# A nanobody against ferric uptake regulation protein, mutant by mutant

We start with a nanobody that sits against a largely helical patch of the ferric uptake regulation protein from Parvibaculaceae, using all three CDR loops and part of its framework. Every structure and outcome here is computed, not measured: we judge each mutation by how a predictive model rates the interface.

The target: MTQSLFPAQTHNHEACRKDALANAQRHLAANKARLTPDRQAVLEVLLDSHRAQGAYDIMEQIDWRGRRPAPAVIYRALDFLVSHGLVHKIESLNAFMACPHADHAHKPMIMICRDCTQVAEFEAPGIGRAISKVAKDTGFVTDQTTVEVTGLCGTCAARGAA

The starting nanobody: QWQLVESGGGLVQAGGSLRLSCTASGFVASRVLTGWYRQTAGNEREWVAFINSYGLTFYADSVKGRFTISRDNAKNTVYLQMNSLKPEDTAVYYCATLLRGSGSLQGYWGQGTPVTVSS

Here is the predicted structure of the unmutated complex.
Amino acid sequence: MTQSLFPAQTHNHEACRKDALANAQRHLAANKARLTPDRQAVLEVLLDSHRAQGAYDIMEQIDWRGRRPAPAVIYRALDFLVSHGLVHKIESLNAFMACPHADHAHKPMIMICRDCTQVAEFEAPGIGRAISKVAKDTGFVTDQTTVEVTGLCGTCAARGAA
Amino acid sequence: QWQLVESGGGLVQAGGSLRLSCTASGFVASRVLTGWYRQTAGNEREWVAFINSYGLTFYADSVKGRFTISRDNAKNTVYLQMNSLKPEDTAVYYCATLLRGSGSLQGYWGQGTPVTVSS
């Protein structure tokens, strides 16, 4: 029996968001850093959705209270969040998603549905170990690893099969 | 050495057009967020338009529909096409980019090119 990686439409975003935000605050405090208002606003937009979002989309969803920040402000906040493992950049989509498991300051492994663009993070320690072994065996010093798997989520696959 | 060199500024009448160029050297402009700020005397710089590494463009509300940012990767150059210019567009225009420095994104600036839009 196959477990779904993608949350149902009725998933309780409020509870999931609260847990992720609290984890983010704890992680940053442990690293002598903090969520400034801009950083928190960006993170909250990403936590409210299971879809990857571009910087423009994020900027348009924040209430700036009459302020009109440059795109550089959003990218600096995203760089901070990515560097602390709170947000993953999805290179194939030029987009970003929150990491709900903020205590995972490691390599993102994600599945992307090509139809609905939902993104799901998964854990596969065997993949991480294989990549690490190749890096060791070749003397490669790894800065960043991203595993992106493109396909169809169960919901979209069922629609196509009908 | 990383450098940004602006050109194309000048004097133009209201309703006219100008095209600004920003040529990058020492780095690849198409791999970073690059674009334009402008500054009038006595004011802070305000952002105008940016293009990111994937070609997505961003515009300040005051210039949407009149200005177009584009990129020529072969020339490592970012352009700002300014149409339907208004006197309030008068400013020094700066090319700017974000580059990763000591573990974070840092801003780098050109010297600026003045644009004057007369009534």
């Amino acid at each position: 029996m196959t477990q779904s990686l993608f949350p149902a439409q009725t998933h309780n975003h409020e509870a999931c968001r609260k847990d992720a935000l609290a984890n983010a605050q704890r992680h940053l405090a442990a690293n002598k850093a903090r969520l400034t208002p801009d950083r928190q606003a960006v993170l909250e937009v990403l936590l409210d959705s299971h879809r990857a979002q571009g910087a423009y989309d994020i900027m348009e969803q924040i209430d700036w209270r009459g302020r009109r920040p440059a795109p550089a402000v959003i990218y600096r906040a995203l760089d901070f969040l990515v560097s602390h493992g709170l947000v993953h950049k999805i290179e194939s989509l030029n987009a970003f998603m929150a990491c709900p498991h903020a205590d995972h300051a490691h390599k993102p492994m994600i599945m992307i549905c090509r139809d609905c663009t939902q993104v799901a993070e998964f854990e596969a320690p065997g993949i991480g170990r294989a990549i690490s072994k190749v890096a060791k065996d070749t003397g490669f010093v790894t800065d960043q690893t991203t595993v992106e798997v493109t396909g169809l989520c169960g919901t979209c696959a069922a629609r196509g099969a009908a | 050495q990383w450098q940004l060199v602006e050109s194309g500024g000048g004097l133009v009448q209201a309703g006219g057009s100008l095209r600004l160029s920003c040529t990058a050297s020492g780095f690849v402009a198409s791999r970073v967020l690059t674009g334009w700020y402008r500054q009038t005397a006595g004011n802070e710089r305000e952002w105008v338009a940016f293009i990111n590494s994937y070609g997505l463009t961003f515009y300040a509300d005051s210039v949407k529909g009149r200005f177009t940012i584009s990129r020529d990767n072969a020339k490592n150059t970012v352009y700002l096409q300014m149409n339907s210019l208004k006197p309030e567009d008068t400013a020094v225009y700066y090319c700017a980019t974000l580059l990763r420095g000591s573990g974070s994104l840092q801003g780098y600036w050109g010297q600026g090119t003045p644009v004057t839009v007369s009534s």

Numbering runs sequentially along each chain, not by an antibody scheme. In the middle of the site, the binder's Leu33, Tyr37, Trp47, Phe50, Phe58 and Leu98 gather around the target's Ala70, Pro71, Ala72 and Tyr75. Around them are polar contacts, including salt bridges from binder Asp61 to target Arg68 and from binder Arg100 to target Asp79. We compare each mutant with the reference, the best design so far.

## Leucine 56 to threonine, serine 104 to lysine

The binder's Leu56, in CDR2, grazes target Tyr56 and Asn94, while Ser104, in CDR3, just brushes target Asp79. With both mutated, computed binding drops sharply. The model cannot place this mutant reliably, and such faint original contacts do not tell us which mutation is responsible.

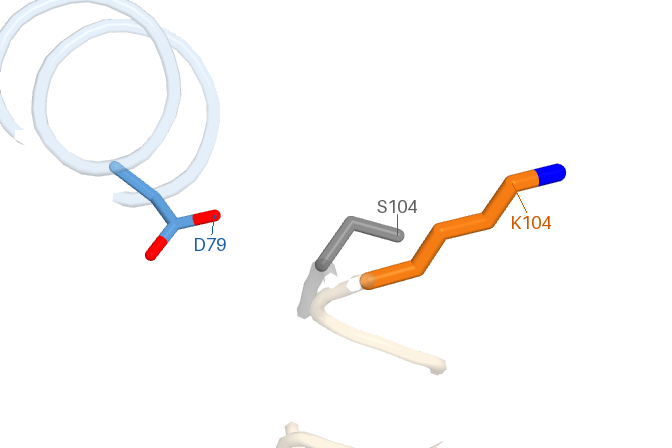
Serine 104 to lysine, overlaid on the reference pose near target Asp79, with the old side chain gray, the new one orange and target residues blue. These views use one predicted model apiece and draw its polar contacts as dashes; the text goes by what most predictions agree on, which may be fewer bonds.

## Leucine 56 to tyrosine

Now we change only the binder's Leu56, with its light touch on target Tyr56 and Asn94. The mutant badly underperforms in silico and has no dependable pose. Perhaps the position suits a medium-sized hydrophobic side chain, which neither tyrosine nor threonine supplies.

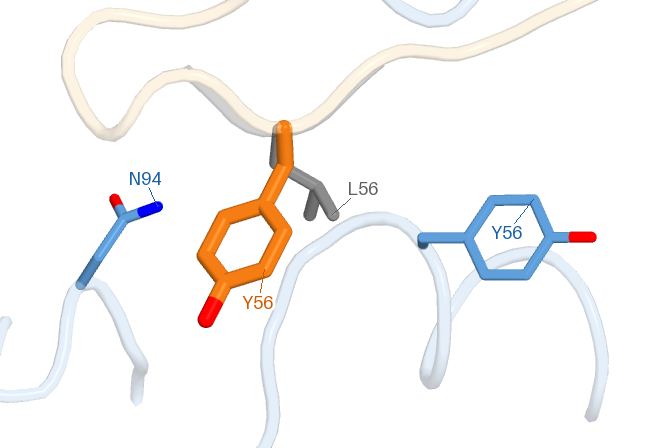
Leucine 56 to tyrosine, overlaid on the reference pose beside target Tyr56 and Asn94.

## Serine 104 to tyrosine, glutamine 106 to tyrosine

In CDR3, Ser104 skims target Asp79, and Gln106 makes no lasting contact. By the model, the double mutant is far less likely to bind. We get no trustworthy contacts to inspect. Two large rings might reshape the loop, but that is a guess.

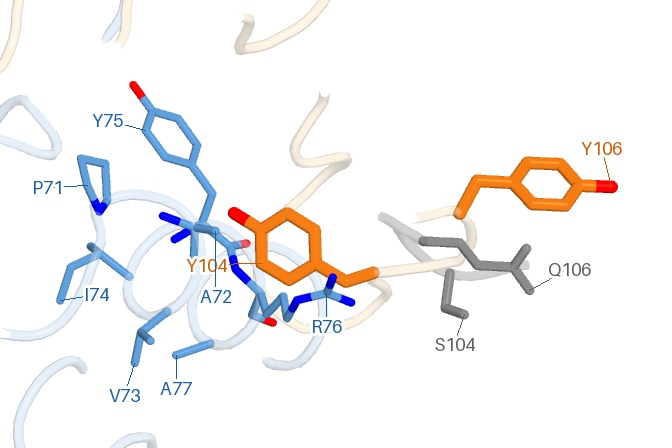
Serine 104 and glutamine 106 to tyrosine, overlaid on the reference pose with target Pro71 through Ala77.

## Leucine 105 to lysine

The binder's Leu105, in CDR3, rests against target Asp79 and hydrogen-bonds to it through its backbone. With lysine here, computed binding falls steeply, and no clear pose emerges. Although lysine could in principle pair with aspartate, leucine's hydrophobic bulk may matter more for seating the loop.

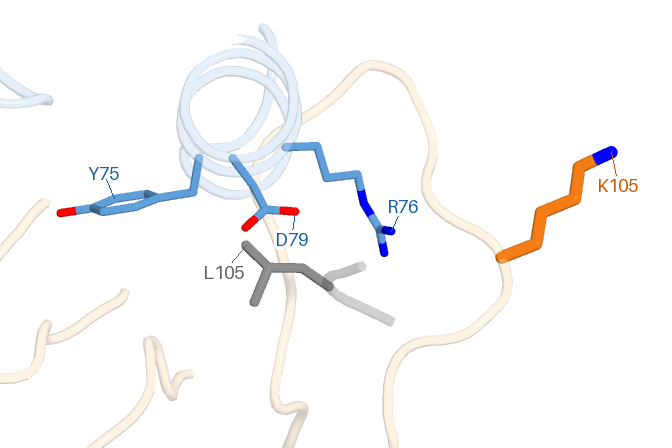
Leucine 105 to lysine, overlaid on the reference pose with target Tyr75, Arg76 and Asp79.

## Leucine 98 to aspartate

Also in CDR3, Leu98 lies against target Ala72 and Arg76. The aspartate mutant underperforms in silico by a wide margin, and its placement is uncertain. Despite the nearby arginine, this looks like a packing site, where a short, charged side chain would lose contact and be costly to bury.

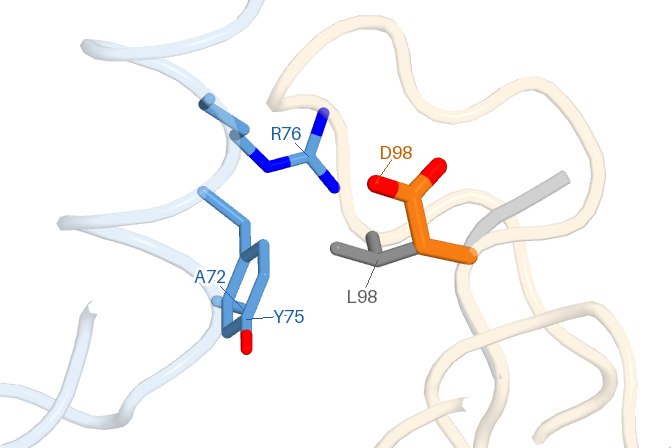
Leucine 98 to aspartate, overlaid on the reference pose with target Ala72, Tyr75 and Arg76.

## Leucine 98 to phenylalanine

Take the same binder leucine, against target Ala72 and Arg76, and give it an aromatic ring. The model finds binding much less likely and settles on no convincing arrangement. Hydrophobicity alone seems insufficient, so size and shape probably count too. Our reference remains the starting design.

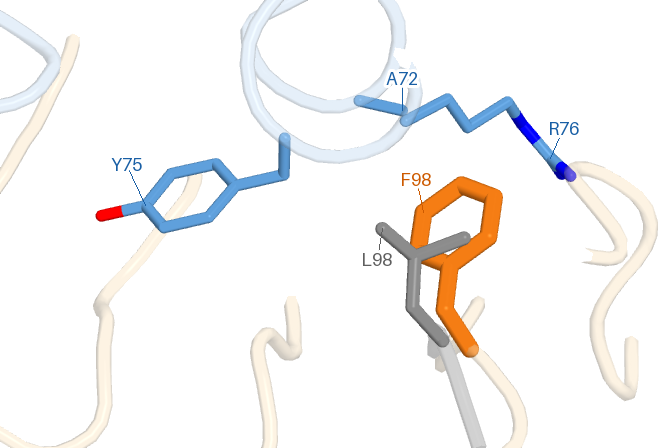
Leucine 98 to phenylalanine, overlaid on the reference pose with target Ala72, Tyr75 and Arg76.

## Tyrosine 54 to arginine, threonine 57 to leucine

In CDR2, Tyr54 touches target Glu91 and Asn94 and hydrogen-bonds to both the side chain and backbone of Glu91. Binder Thr57 has no consistent target contact. This pair outperforms the reference in silico, and we carry both mutations forward.

Arg54 keeps the bond to the Glu91 backbone and the contact with Asn94, while Leu57 stays off the target. A positive charge near glutamate may help, though no salt bridge appears, or leucine may steady the loop. We cannot separate the two effects.

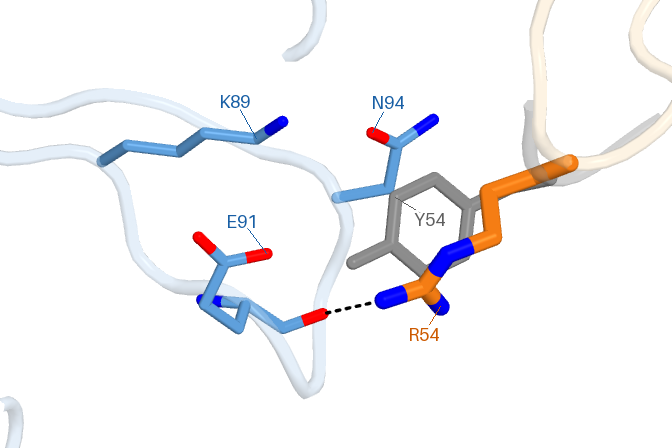
Tyrosine 54 to arginine, with target Lys89, Glu91 and Asn94.

## Phenylalanine 50 to tyrosine

The binder's Phe50, in CDR2, presses against target Pro71, and tyrosine adds just a hydroxyl. Computed binding goes far down, leaving no reliable pose. A plausible reading is that this nonpolar contact offers the hydroxyl neither room nor a partner.

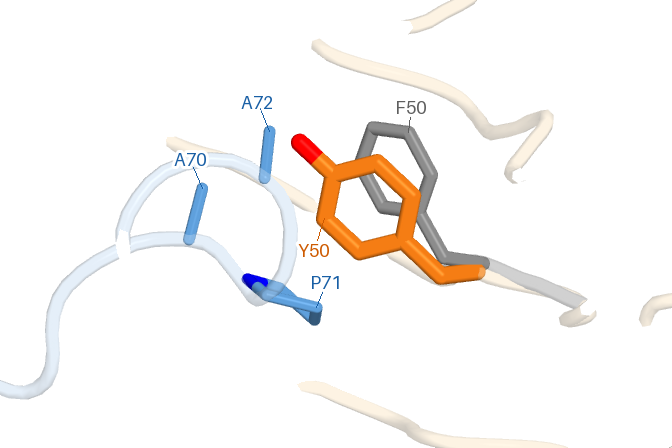
Phenylalanine 50 to tyrosine, overlaid on the reference pose with target Ala70, Pro71 and Ala72.

## Phenylalanine 50 to methionine, leucine 98 to isoleucine

Here we swap in other hydrophobic residues for binder Phe50, on target Pro71, and binder Leu98, on target Ala72 and Arg76. The mutant heavily underperforms in silico and cannot be placed with confidence. Losing the flat ring or moving the branch point could spoil the fit, and either might be enough.

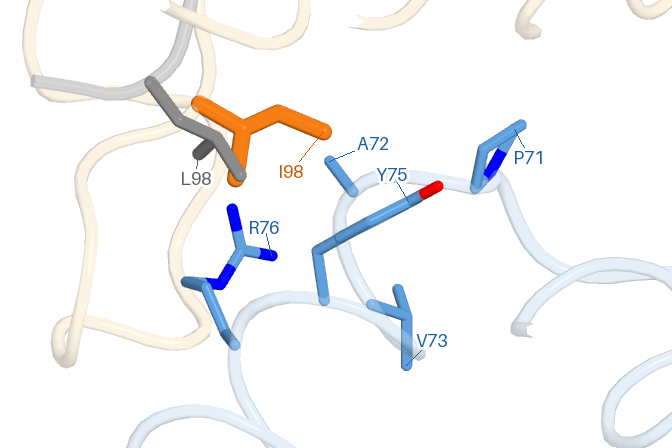
Leucine 98 to isoleucine, overlaid on the reference pose with target Pro71, Ala72, Tyr75 and Arg76.

## Leucine 98 to alanine

This mutation trims binder Leu98, which contacts target Ala72 and Arg76, to a methyl group. Binding becomes far less likely by the model, with no well-defined complex. Alanine probably leaves a gap. Together, the substitutions here suggest a space fitted to leucine.

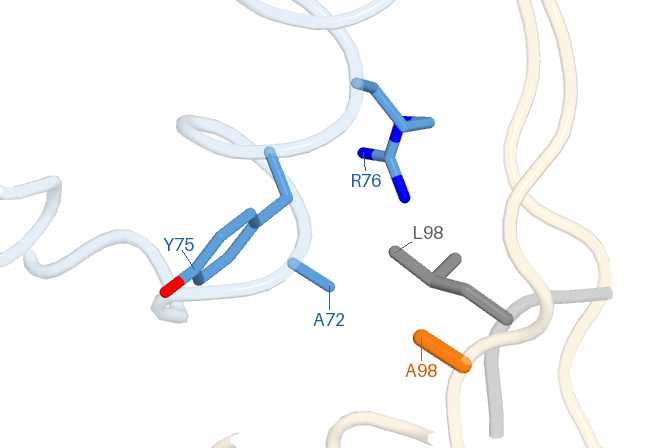
Leucine 98 to alanine, with target Ala72, Tyr75 and Arg76.

## Leucine 105 to lysine, alongside Arg54 and Leu57

We return to binder Leu105, beside target Asp79, and put lysine into the current reference. Computed binding again goes down steeply, and the pose is unresolved. The apparent preference for leucine over lysine holds with either version of CDR2.

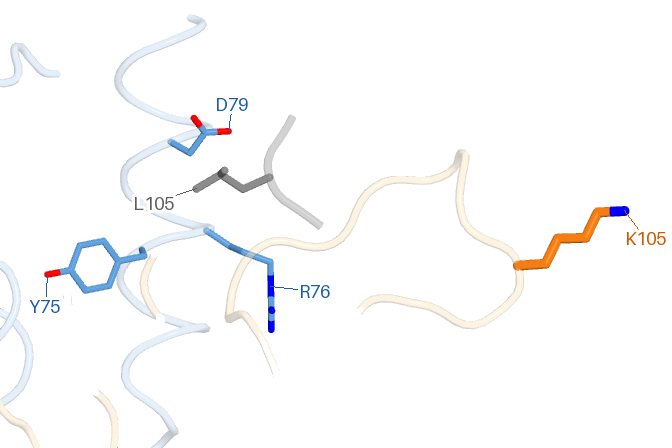
Leucine 105 to lysine, overlaid on the current reference pose with target Tyr75, Arg76 and Asp79.

## Glycine 107 to glutamate

The binder's Gly107, in CDR3, only just reaches target Arg76. With glutamate, the nanobody is more likely to bind, by the model, and this becomes our reference. Glu107 now leans on target Ala72, so the gain may come from added packing or a less flexible backbone. The negative charge might also suit nearby Arg76, but we see no salt bridge.

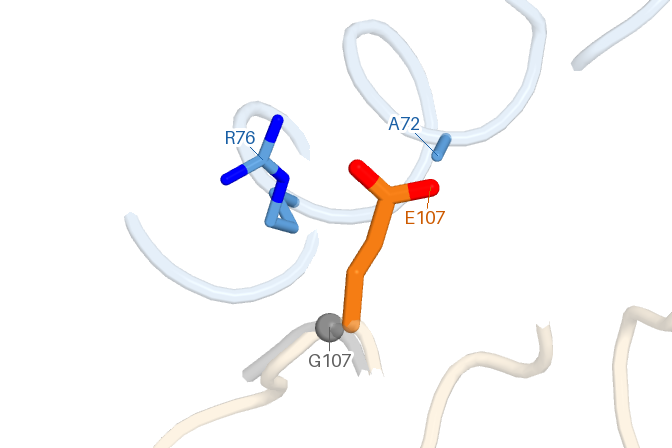
Glycine 107 to glutamate, with target Ala72 and Arg76.

## Asparagine 52 to aspartate

In CDR2, Asn52 hydrogen-bonds to target Tyr75. Aspartate has nearly the same shape but carries a charge. Computed binding goes up, and we keep the mutation.

Asp52 hydrogen-bonds to both target Tyr75 and Asn94, and nestles against the tyrosine. A carboxylate is a strong hydrogen-bond acceptor, which probably suits these two donors. Elsewhere, binder Phe58 reaches target Ala55, binder Trp47 regains a bond to the backbone of target Pro69, and binder Leu105 loses its backbone bond to target Asp79.

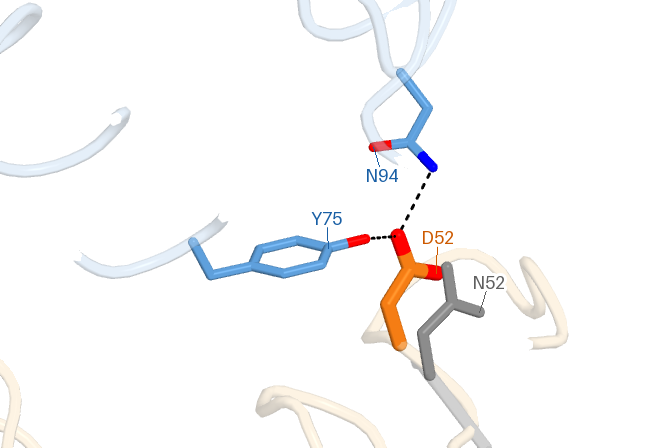
Asparagine 52 to aspartate, with target Tyr75 and Asn94.

## Arginine 54 to tyrosine, arginine 100 to valine

Binder Arg54 bonds to the backbone of target Glu91 and touches Asn94, while Arg100, in CDR3, forms the salt bridge with target Asp79. With both replaced, computed binding holds about level, and the reference stays.

Tyr54 restores the bond to the Glu91 side chain and contacts target Lys89, Glu91 and Asn94, whereas Val100 has no stable partner. Binder Lys64 also comes near the like-charged target Arg68, and binder Trp47 loses touch with target Met59. Gains and losses may cancel, or neither arginine may matter much here.

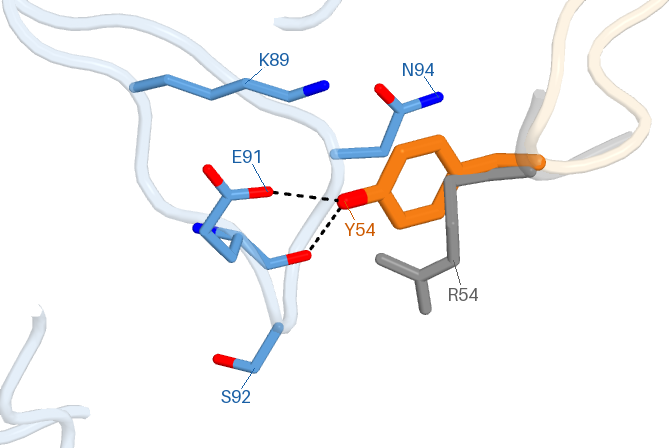
Arginine 54 to tyrosine, with target Lys89, Glu91, Ser92 and Asn94.

## Aspartate 52 to leucine

Binder Asp52, hydrogen-bonded to target Tyr75 and Asn94, becomes a nonpolar residue with similar branching. The mutant strongly underperforms in silico. Leu52 still touches Tyr75, but both hydrogen bonds disappear, which suggests that packing alone is not enough here. Binder Trp47 and Phe58 also lose their respective contacts with target Met59 and Ala55, and binder Leu105 loses a backbone bond to target Arg76.

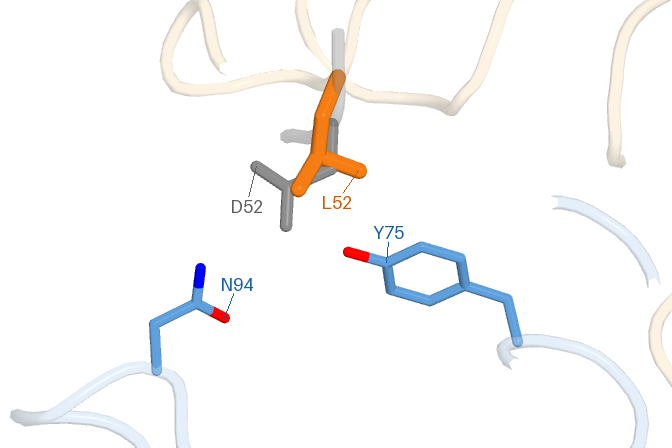
Aspartate 52 to leucine, with target Tyr75 and Asn94.

## What this target wants

The best design in the series combines asparagine 52 to aspartate, tyrosine 54 to arginine, threonine 57 to leucine and glycine 107 to glutamate. It far outperforms the start in silico, and its interface is predicted with confidence.

Its sequence: QWQLVESGGGLVQAGGSLRLSCTASGFVASRVLTGWYRQTAGNEREWVAFIDSRGLLFYADSVKGRFTISRDNAKNTVYLQMNSLKPEDTAVYYCATLLRGSGSLQEYWGQGTPVTVSS

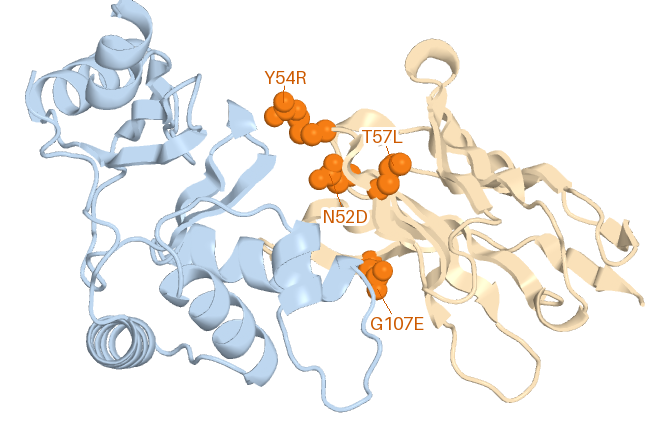
The whole final complex, with the target pale blue, the binder pale orange and side chains that differ from the start as orange spheres.

The predictions favor a closely fitted hydrophobic center over the target's Ala70, Pro71, Ala72 and Tyr75. In the binder, that means phenylalanine at 50 and leucine at 98, with leucine also preferred at 56 and 105. Binder Leu33, Tyr37, Trp47 and Phe58 complete the packing and Asp61 pairs with target Arg68, though no mutant tests them.

Around that center, the model favors aspartate at binder position 52, linking target Tyr75 and Asn94, and glutamate over glycine at 107, against target Ala72. Binder position 54 appears to accept arginine or tyrosine, both of which reach the backbone of target Glu91. The binder's Arg100 salt bridge seems dispensable, at least alongside Tyr54.

The predictions argue against resizing or charging binder position 98, and against tyrosine at 50 or 56, lysine at 105 and leucine at 52. They also suggest caution at 104 and 106, which change only in double mutants. A nearby opposite charge on the target is, by this model, a poor reason to give up a well-fitted leucine.